# Side-chain swaps in a minibinder against a Corynebacterium kutscheri dehydrogenase

The target is a dehydrogenase from Corynebacterium kutscheri.

Target sequence: MSLTAAQVIENRRATRKYKDQDISDDVLQRVLDLTCAAPSAFNAQRADVVAVRDQNIKDAIFAASGQQQHKNAPVVLVFLARTDVPDDLETILPAERATWVGQFFATLDAASLRETAIKDAMILGSFSLIAAASEGLATSPTTGYDAEAVRNAIGAPENRAVAFVVALGYPDENPAHPGRQADRQIINHY

Starting binder: MSLKEQIYALIDELEEVMGPEEGKKTKAFMMELIKDIDDRSEDDKEFIALILRLMIKNVRKRNANQ

The two are predicted to dock like this:
Amino acid sequence: MSLTAAQVIENRRATRKYKDQDISDDVLQRVLDLTCAAPSAFNAQRADVVAVRDQNIKDAIFAASGQQQHKNAPVVLVFLARTDVPDDLETILPAERATWVGQFFATLDAASLRETAIKDAMILGSFSLIAAASEGLATSPTTGYDAEAVRNAIGAPENRAVAFVVALGYPDENPAHPGRQADRQIINHY
Amino acid sequence: MSLKEQIYALIDELEEVMGPEEGKKTKAFMMELIKDIDDRSEDDKEFIALILRLMIKNVRKRNANQ
């Protein structure tokens, strides 16, 4: 009845044209719940997803990206990475683990804090592609945009970096598989 | 070495790499944090040891970039 994980992964395409069909709150909530099942380092959950339905905000994201699907999709997902030391670990982790993980983060420099948070946010964003496909939705992942403009469009604070933007909708095209190089898979030695 | 012995050794190493002022403060804080080490599970001790090793690595990297 339902698709297997392998089928969802194999069938997923970058899709930029969507039907004029809105995404129900129930479908969107299921996609967000599956997206947020993504792992993060220490389960510190330094990544957020902002789901945008508002047309004025989508227009601002389009202005920042030049990508038509950002204004045309019924929903745009914006994935954020927290770039400073988290202050909410005690609400997420058992108290002892929160203390030790916090001490670890405090030893990272700013570049490493940012890099590790973006890694977590990209895992979260990648889960959204699979989650959407499992619900019969198509996606368009994008990393090319004016990140400060996107951050401002959604009102996110300066300690958040925009890692990933995903347009989301019911597909109105059937793109061909773009192909994958066989030599990206290496065993033991490079 | 037992995990307890490893943890004490790691705290000493962390103190050394952080230097006299920061290292002393850090060691005092860490020793308070583990004062009940004998009551901790092996899983908790493994996690503590992992965190300490990662902190030492970060501090050494920080020192090399000075």

All structures and binding effects described here are predicted by computation, not measured.

## Round 1: F29K+I48L+L54Q

Binder Phe29, Ile48 and Leu54 rest against target Gln103, Trp100 and Phe104, respectively. With all three swapped, predicted binding is reduced. Leu48 and Gln54 keep those partners, but Lys29 only grazes Gln103. That weakened contact may be the cost, though the swaps cannot be separated here.

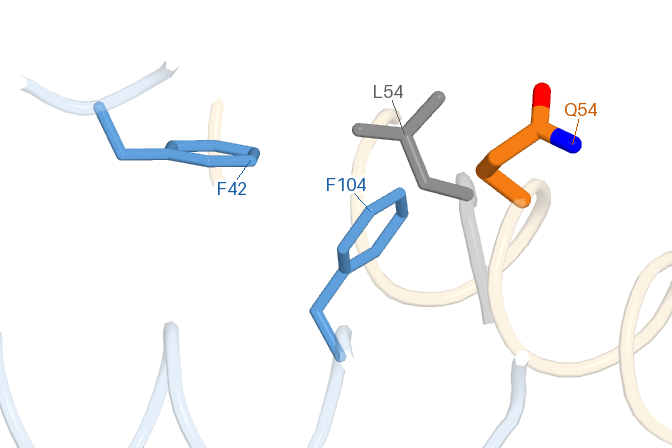
L54Q near target Phe42 and Phe104, with the old side chain gray, the new one orange and target residues blue. These views use one predicted model apiece and draw its polar contacts as dashes; the text goes by what most predictions agree on, which may be fewer bonds.

## Round 2: F29K+I48L

The same two swaps, at the contacts with target Gln103 and Trp100, come without L54Q. This design is inferior by the score. Leu48 still meets Trp100, while Lys29 again hardly reaches Gln103, suggesting that flexible, charged lysine replaces a broad ring poorly.

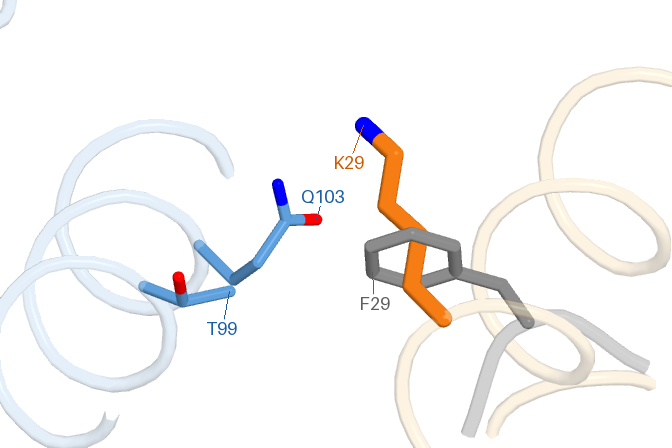
F29K near target Thr99 and Gln103.

## Round 3: L54Q

Leu54, on the binder's third helix, lies against target Phe104. Swapping it alone leaves predicted binding essentially unchanged. Gln54 keeps the contact, so a polar tip seems tolerable here. The starting design remains the running best.

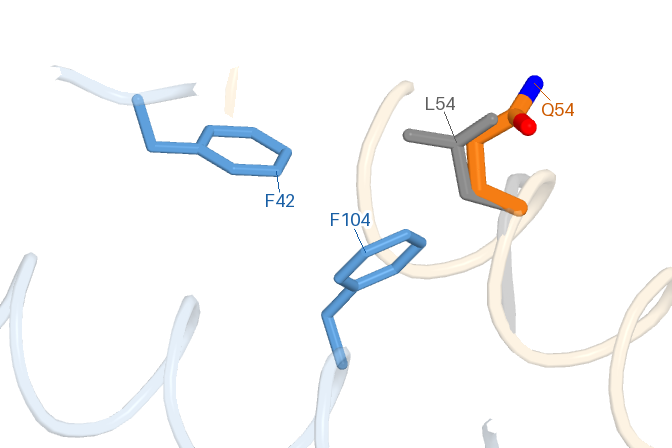
L54Q beside target Phe42 and Phe104.

## Round 4: L33N+F47I+I51M

Binder loop residue Leu33 touches target Thr99 and Trp100. On the third helix, Phe47 meets target Phe42 and Arg97, and Ile51 meets Phe42, Trp100 and Phe104. Predicted binding is greatly reduced. Asn33 turns to hydrogen-bond with the target's Glu96 backbone, Met51 keeps its partners, and Ile47 has no stable contact. New hydrogen bonds elsewhere apparently cannot replace the lost nonpolar packing.

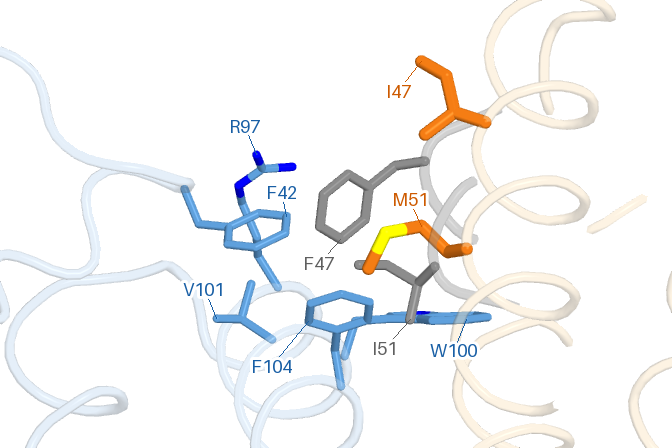
I51M and F47I among target Phe42, Arg97, Trp100, Val101 and Phe104.

## Round 5: L50F+I51M

Binder Leu50 has no lasting target contact, while Ile51 touches three target aromatics. The pair of swaps is inferior by the score. Phe50 finds no partner, Met51 loses target Phe42, and binder Phe47 loses Phe42 and Arg97, which suggests a loosened aromatic cluster.

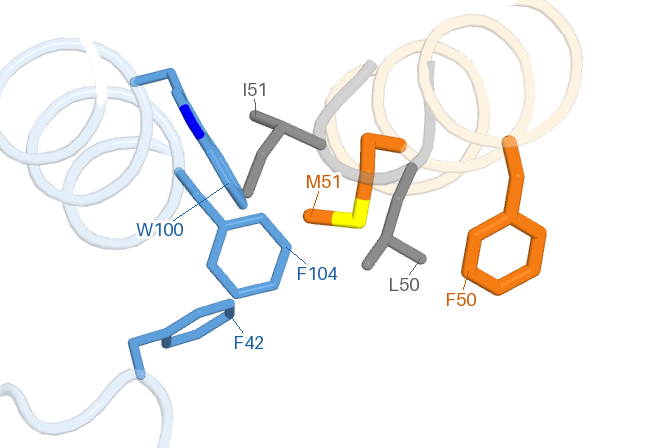
I51M and L50F near target Phe42, Trp100 and Phe104.

## Round 6: F29M

Phe29, on the binder's second helix, leans on target Gln103. With methionine there, predicted binding is about the same, and the swap is not kept. Met29 preserves the contact, so nonpolar bulk may matter more than a ring.

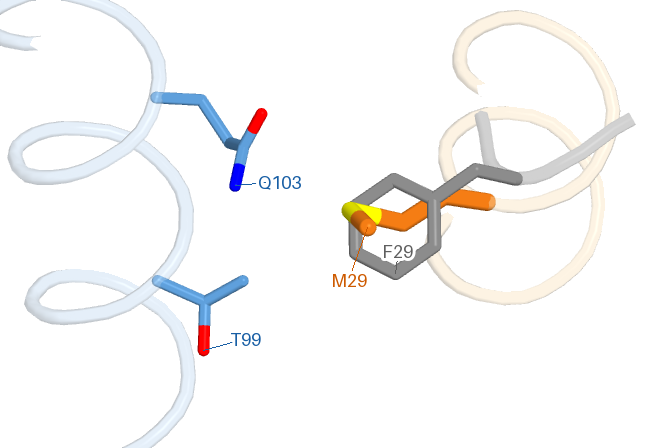
F29M beside target Thr99 and Gln103.

## Round 7: L33V

Binder Leu33 spans target Thr99 and Trp100. Valine reduces predicted binding. It reaches only Trp100, and binder Asp44 now sits near target Glu96. Shorter reach and repulsion between the two acids are plausible causes.

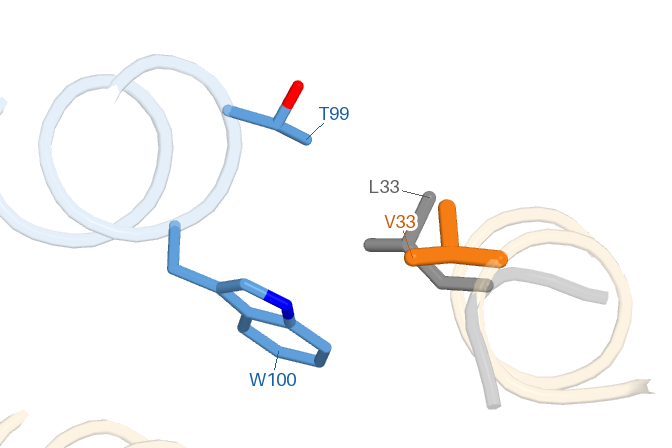
L33V near target Thr99 and Trp100.

## Round 8: L54I

Binder Leu54, which contacts target Phe104, becomes its isomer. The result is far inferior by the score. No reliable pose emerges, so contacts cannot explain it. Unlike leucine and glutamine, isoleucine branches next to the backbone, which may fit this helical site badly.

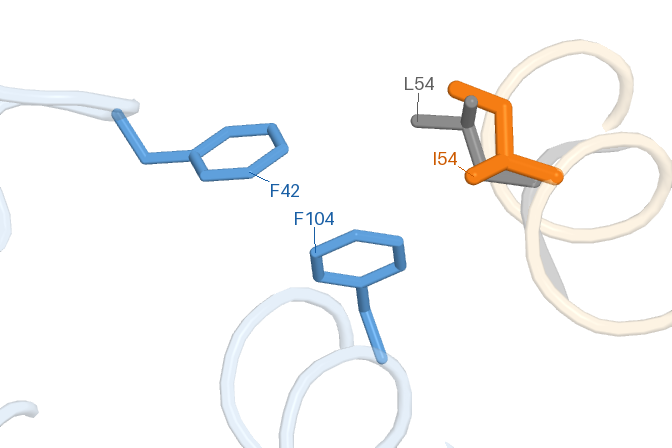
L54I with target Phe42 and Phe104.

## Round 9: L33R+R40Y+I48L

Binder Leu33 touches target Thr99 and Trp100, loop residue Arg40 forms a salt bridge with target Glu96, and Ile48 meets Trp100. Predicted binding is improved, and this becomes the running best.

Arg33 hydrogen-bonds to Thr99, Tyr40 brushes Trp100, and Leu48 stays on that ring. Binder Asp44 gains a salt bridge with target Arg97, and binder Phe47 now reaches Trp100. These gains seem to outweigh the lost Glu96 bridge, though no single swap can be credited. Leu48's presence here also makes Lys29 the likelier culprit in round 2.

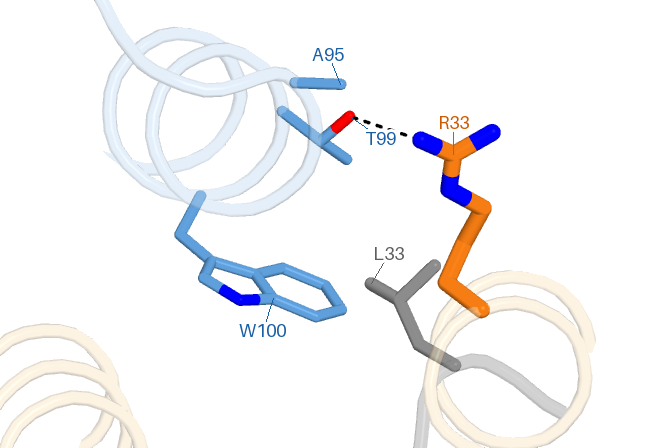
L33R near target Ala95, Thr99 and Trp100.

## Round 10: T26V+F29K+L50F

In the running best, binder Phe29 covers target Thr99 and Gln103, while Thr26 and Leu50 have no stable target contacts. Predicted binding is sharply reduced. Val26 picks up Gln103, Lys29 keeps only Thr99, and Phe50 remains unengaged. Lysine is again a suspect, although it is not isolated.

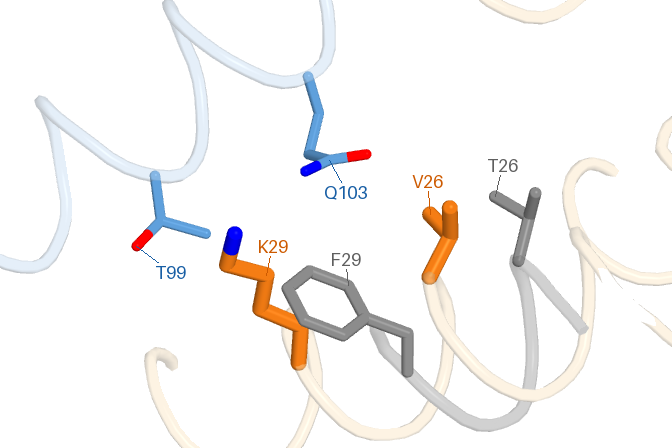
F29K and T26V near target Thr99 and Gln103.

## Round 11: A9E

Ala9, on the binder's first helix, makes no consistent target contact. Predicted binding is effectively unchanged, so the running best stands. Glu9 also stays off the target, which probably explains the indifference.

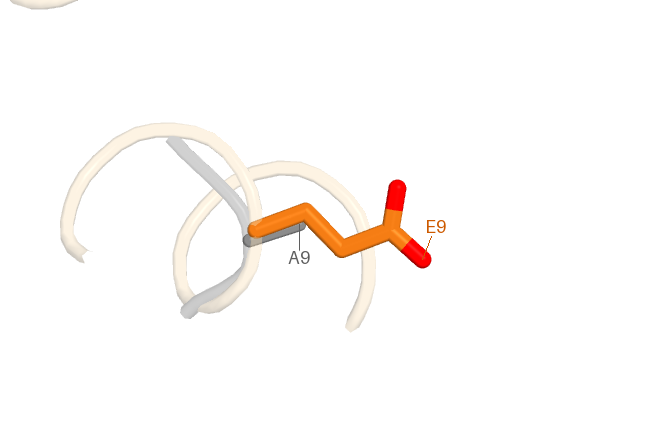
A9E, with no target residue close enough to draw.

## Round 12: I34K+L50F

Binder loop residue Ile34 only skims target Trp100, and Leu50 has no firm partner. This combination is superior by the score and becomes the running best.

Phe50 now reaches target Phe42, and Lys34 lightly touches target Glu96. Binder Met30 gains a backbone hydrogen bond to Trp100, while Arg33 leaves target Thr99 for Ala95. An added aromatic contact and a positive charge near an acid could both help. Phe50 found no partner in earlier rounds, so its role seems to depend on its surroundings.

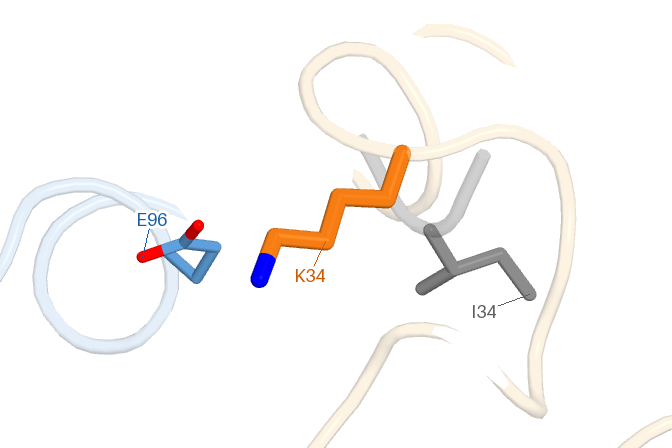
I34K near target Glu96, with the old binder laid onto the new pose.

## Round 13: I51M

Binder Ile51 sits against target Phe42, Trp100 and Phe104. Methionine alone makes the design far inferior by the score. Met51 loses Phe42, and both Met30's hydrogen bond and Tyr40's contact with Trp100 disappear. Isoleucine's compact, branched shape probably seats the helix better than a flexible chain does.

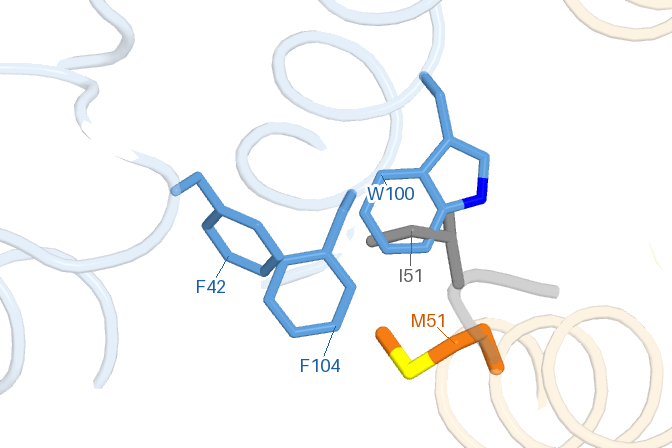
I51M among target Phe42, Trp100 and Phe104.

## Round 14: R33F+I51M+L54Q

Binder Arg33 lies along target Ala95 and Glu96, Ile51 meets the three target aromatics, and Leu54 touches Phe104. Predicted binding is greatly reduced. Phe33 scarcely touches Trp100, Met51 loses that ring, and Gln54 holds Phe104. Given round 13, I51M could account for much of the drop.

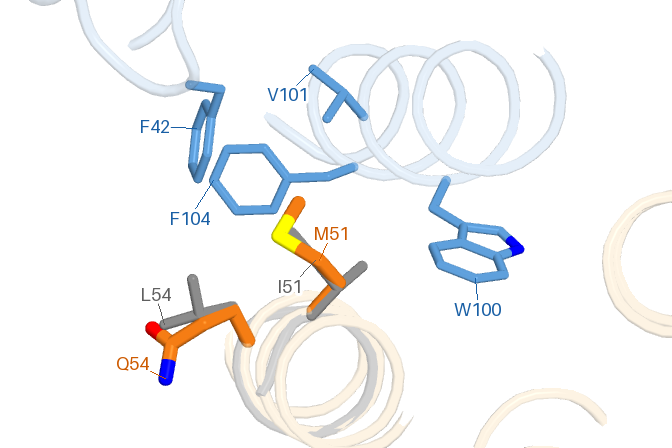
I51M and L54Q near target Phe42, Trp100, Val101 and Phe104.

## Round 15: L54Q

Binder Leu54, still against target Phe104, is swapped alone in the running best. Predicted binding is improved, and Gln54 is carried forward. Its partner remains Phe104, so the contacts do not explain the gain. The same swap was neutral in round 3, so its value appears to depend on the swaps adopted since.

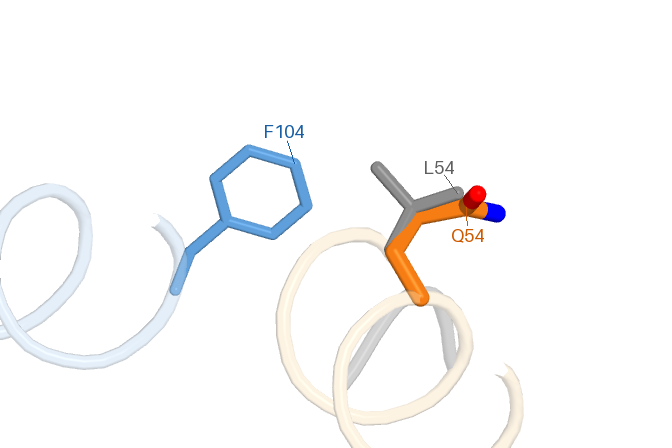
L54Q beside target Phe104.

## Round 16: F29Y+L48F+V59H

Binder Phe29, Leu48 and Val59 touch target Gln103, Trp100 and Thr107, respectively. By the score, the new design is far inferior. All three contacts survive and Tyr29 adds target Thr99, but Lys34 loses a salt bridge with target Glu96 that the running best makes. The larger side chains may shift the fit, though which one matters is unclear.

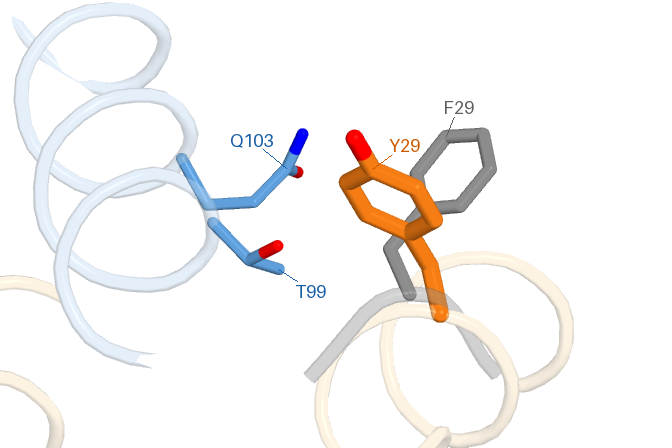
F29Y near target Thr99 and Gln103.

## Round 17: R33A+I51F

Binder Arg33 contacts target Ala95 and Glu96, and Ile51 contacts Phe42, Trp100 and Phe104. Predicted binding is heavily reduced. Ala33 only grazes Glu96 and Thr99. Phe51 keeps all three partners, yet the binder's backbone hydrogen bonds to target Trp100 and Arg97 vanish. Crowding at position 51, lost reach at 33, or both may be responsible.

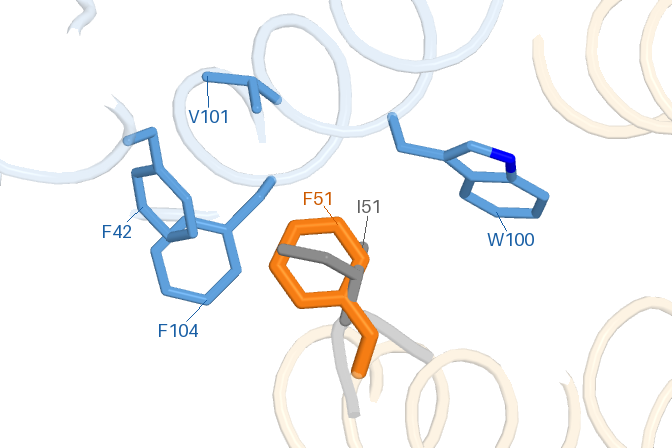
I51F among target Phe42, Trp100, Val101 and Phe104.

## Round 18: R33L

Binder Arg33, against target Ala95 and Glu96, reverts to leucine. This is inferior by the score. Leu33 moves to target Trp100, and binder Met30 loses its hydrogen bond and its contacts with Trp100 and Gln103. Arginine's length and charge likely suit the acidic edge better, leaving room for Met30.

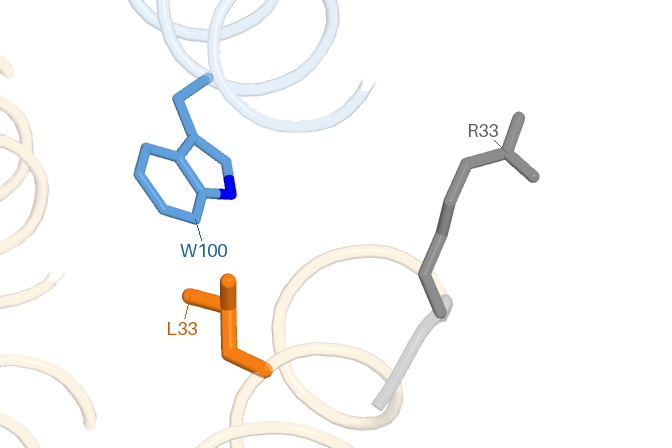
R33L near target Trp100, with the old binder laid onto the new pose.

## Final design: L33R+I34K+R40Y+I48L+L50F+L54Q

The round 15 design is the overall best. It is far superior to the start by the score, and its interface is predicted with confidence.

Final binder: MSLKEQIYALIDELEEVMGPEEGKKTKAFMMERKKDIDDYSEDDKEFLAFILRQMIKNVRKRNANQ

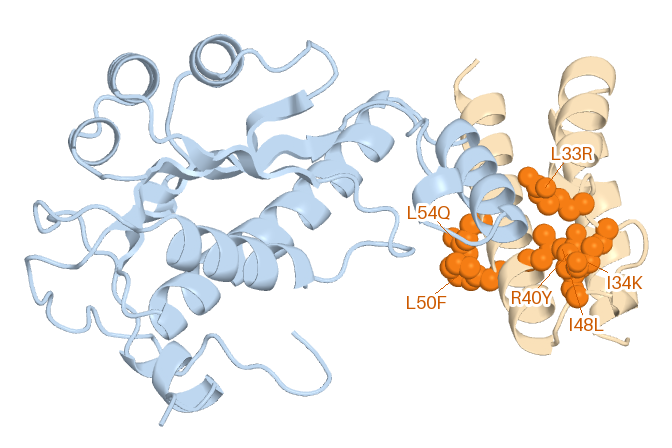
The whole final complex, with the target pale blue, the binder pale orange and side chains that differ from the start as orange spheres.

## What this target wants from a binder

The predictions favor close nonpolar packing on target Phe42, Trp100 and Phe104. Binder Ile51 touches all three, supported by aromatic Phe47, Phe50 and Tyr40 and by aliphatic Leu48 and Met30. Position 54 suits glutamine, with leucine a workable alternative.

Around that core, the predictions favor complementary charges: binder Arg33 and Lys34 near target Glu96, and binder Asp44 against target Arg97. Phenylalanine or methionine at binder position 29 covers target Gln103. Binder Met55, Asn58 and Val59 contact target Thr107, although none was varied alone.

The clearest swaps to avoid are methionine at 51, isoleucine at 54, and valine or leucine in place of a longer-reaching residue at 33. Lysine at 29, isoleucine at 47 and phenylalanine at 51 appear only in designs with reduced predicted binding, but always alongside other swaps. Extra hydrogen bonds do not rescue predicted binding in designs whose core packing is disturbed.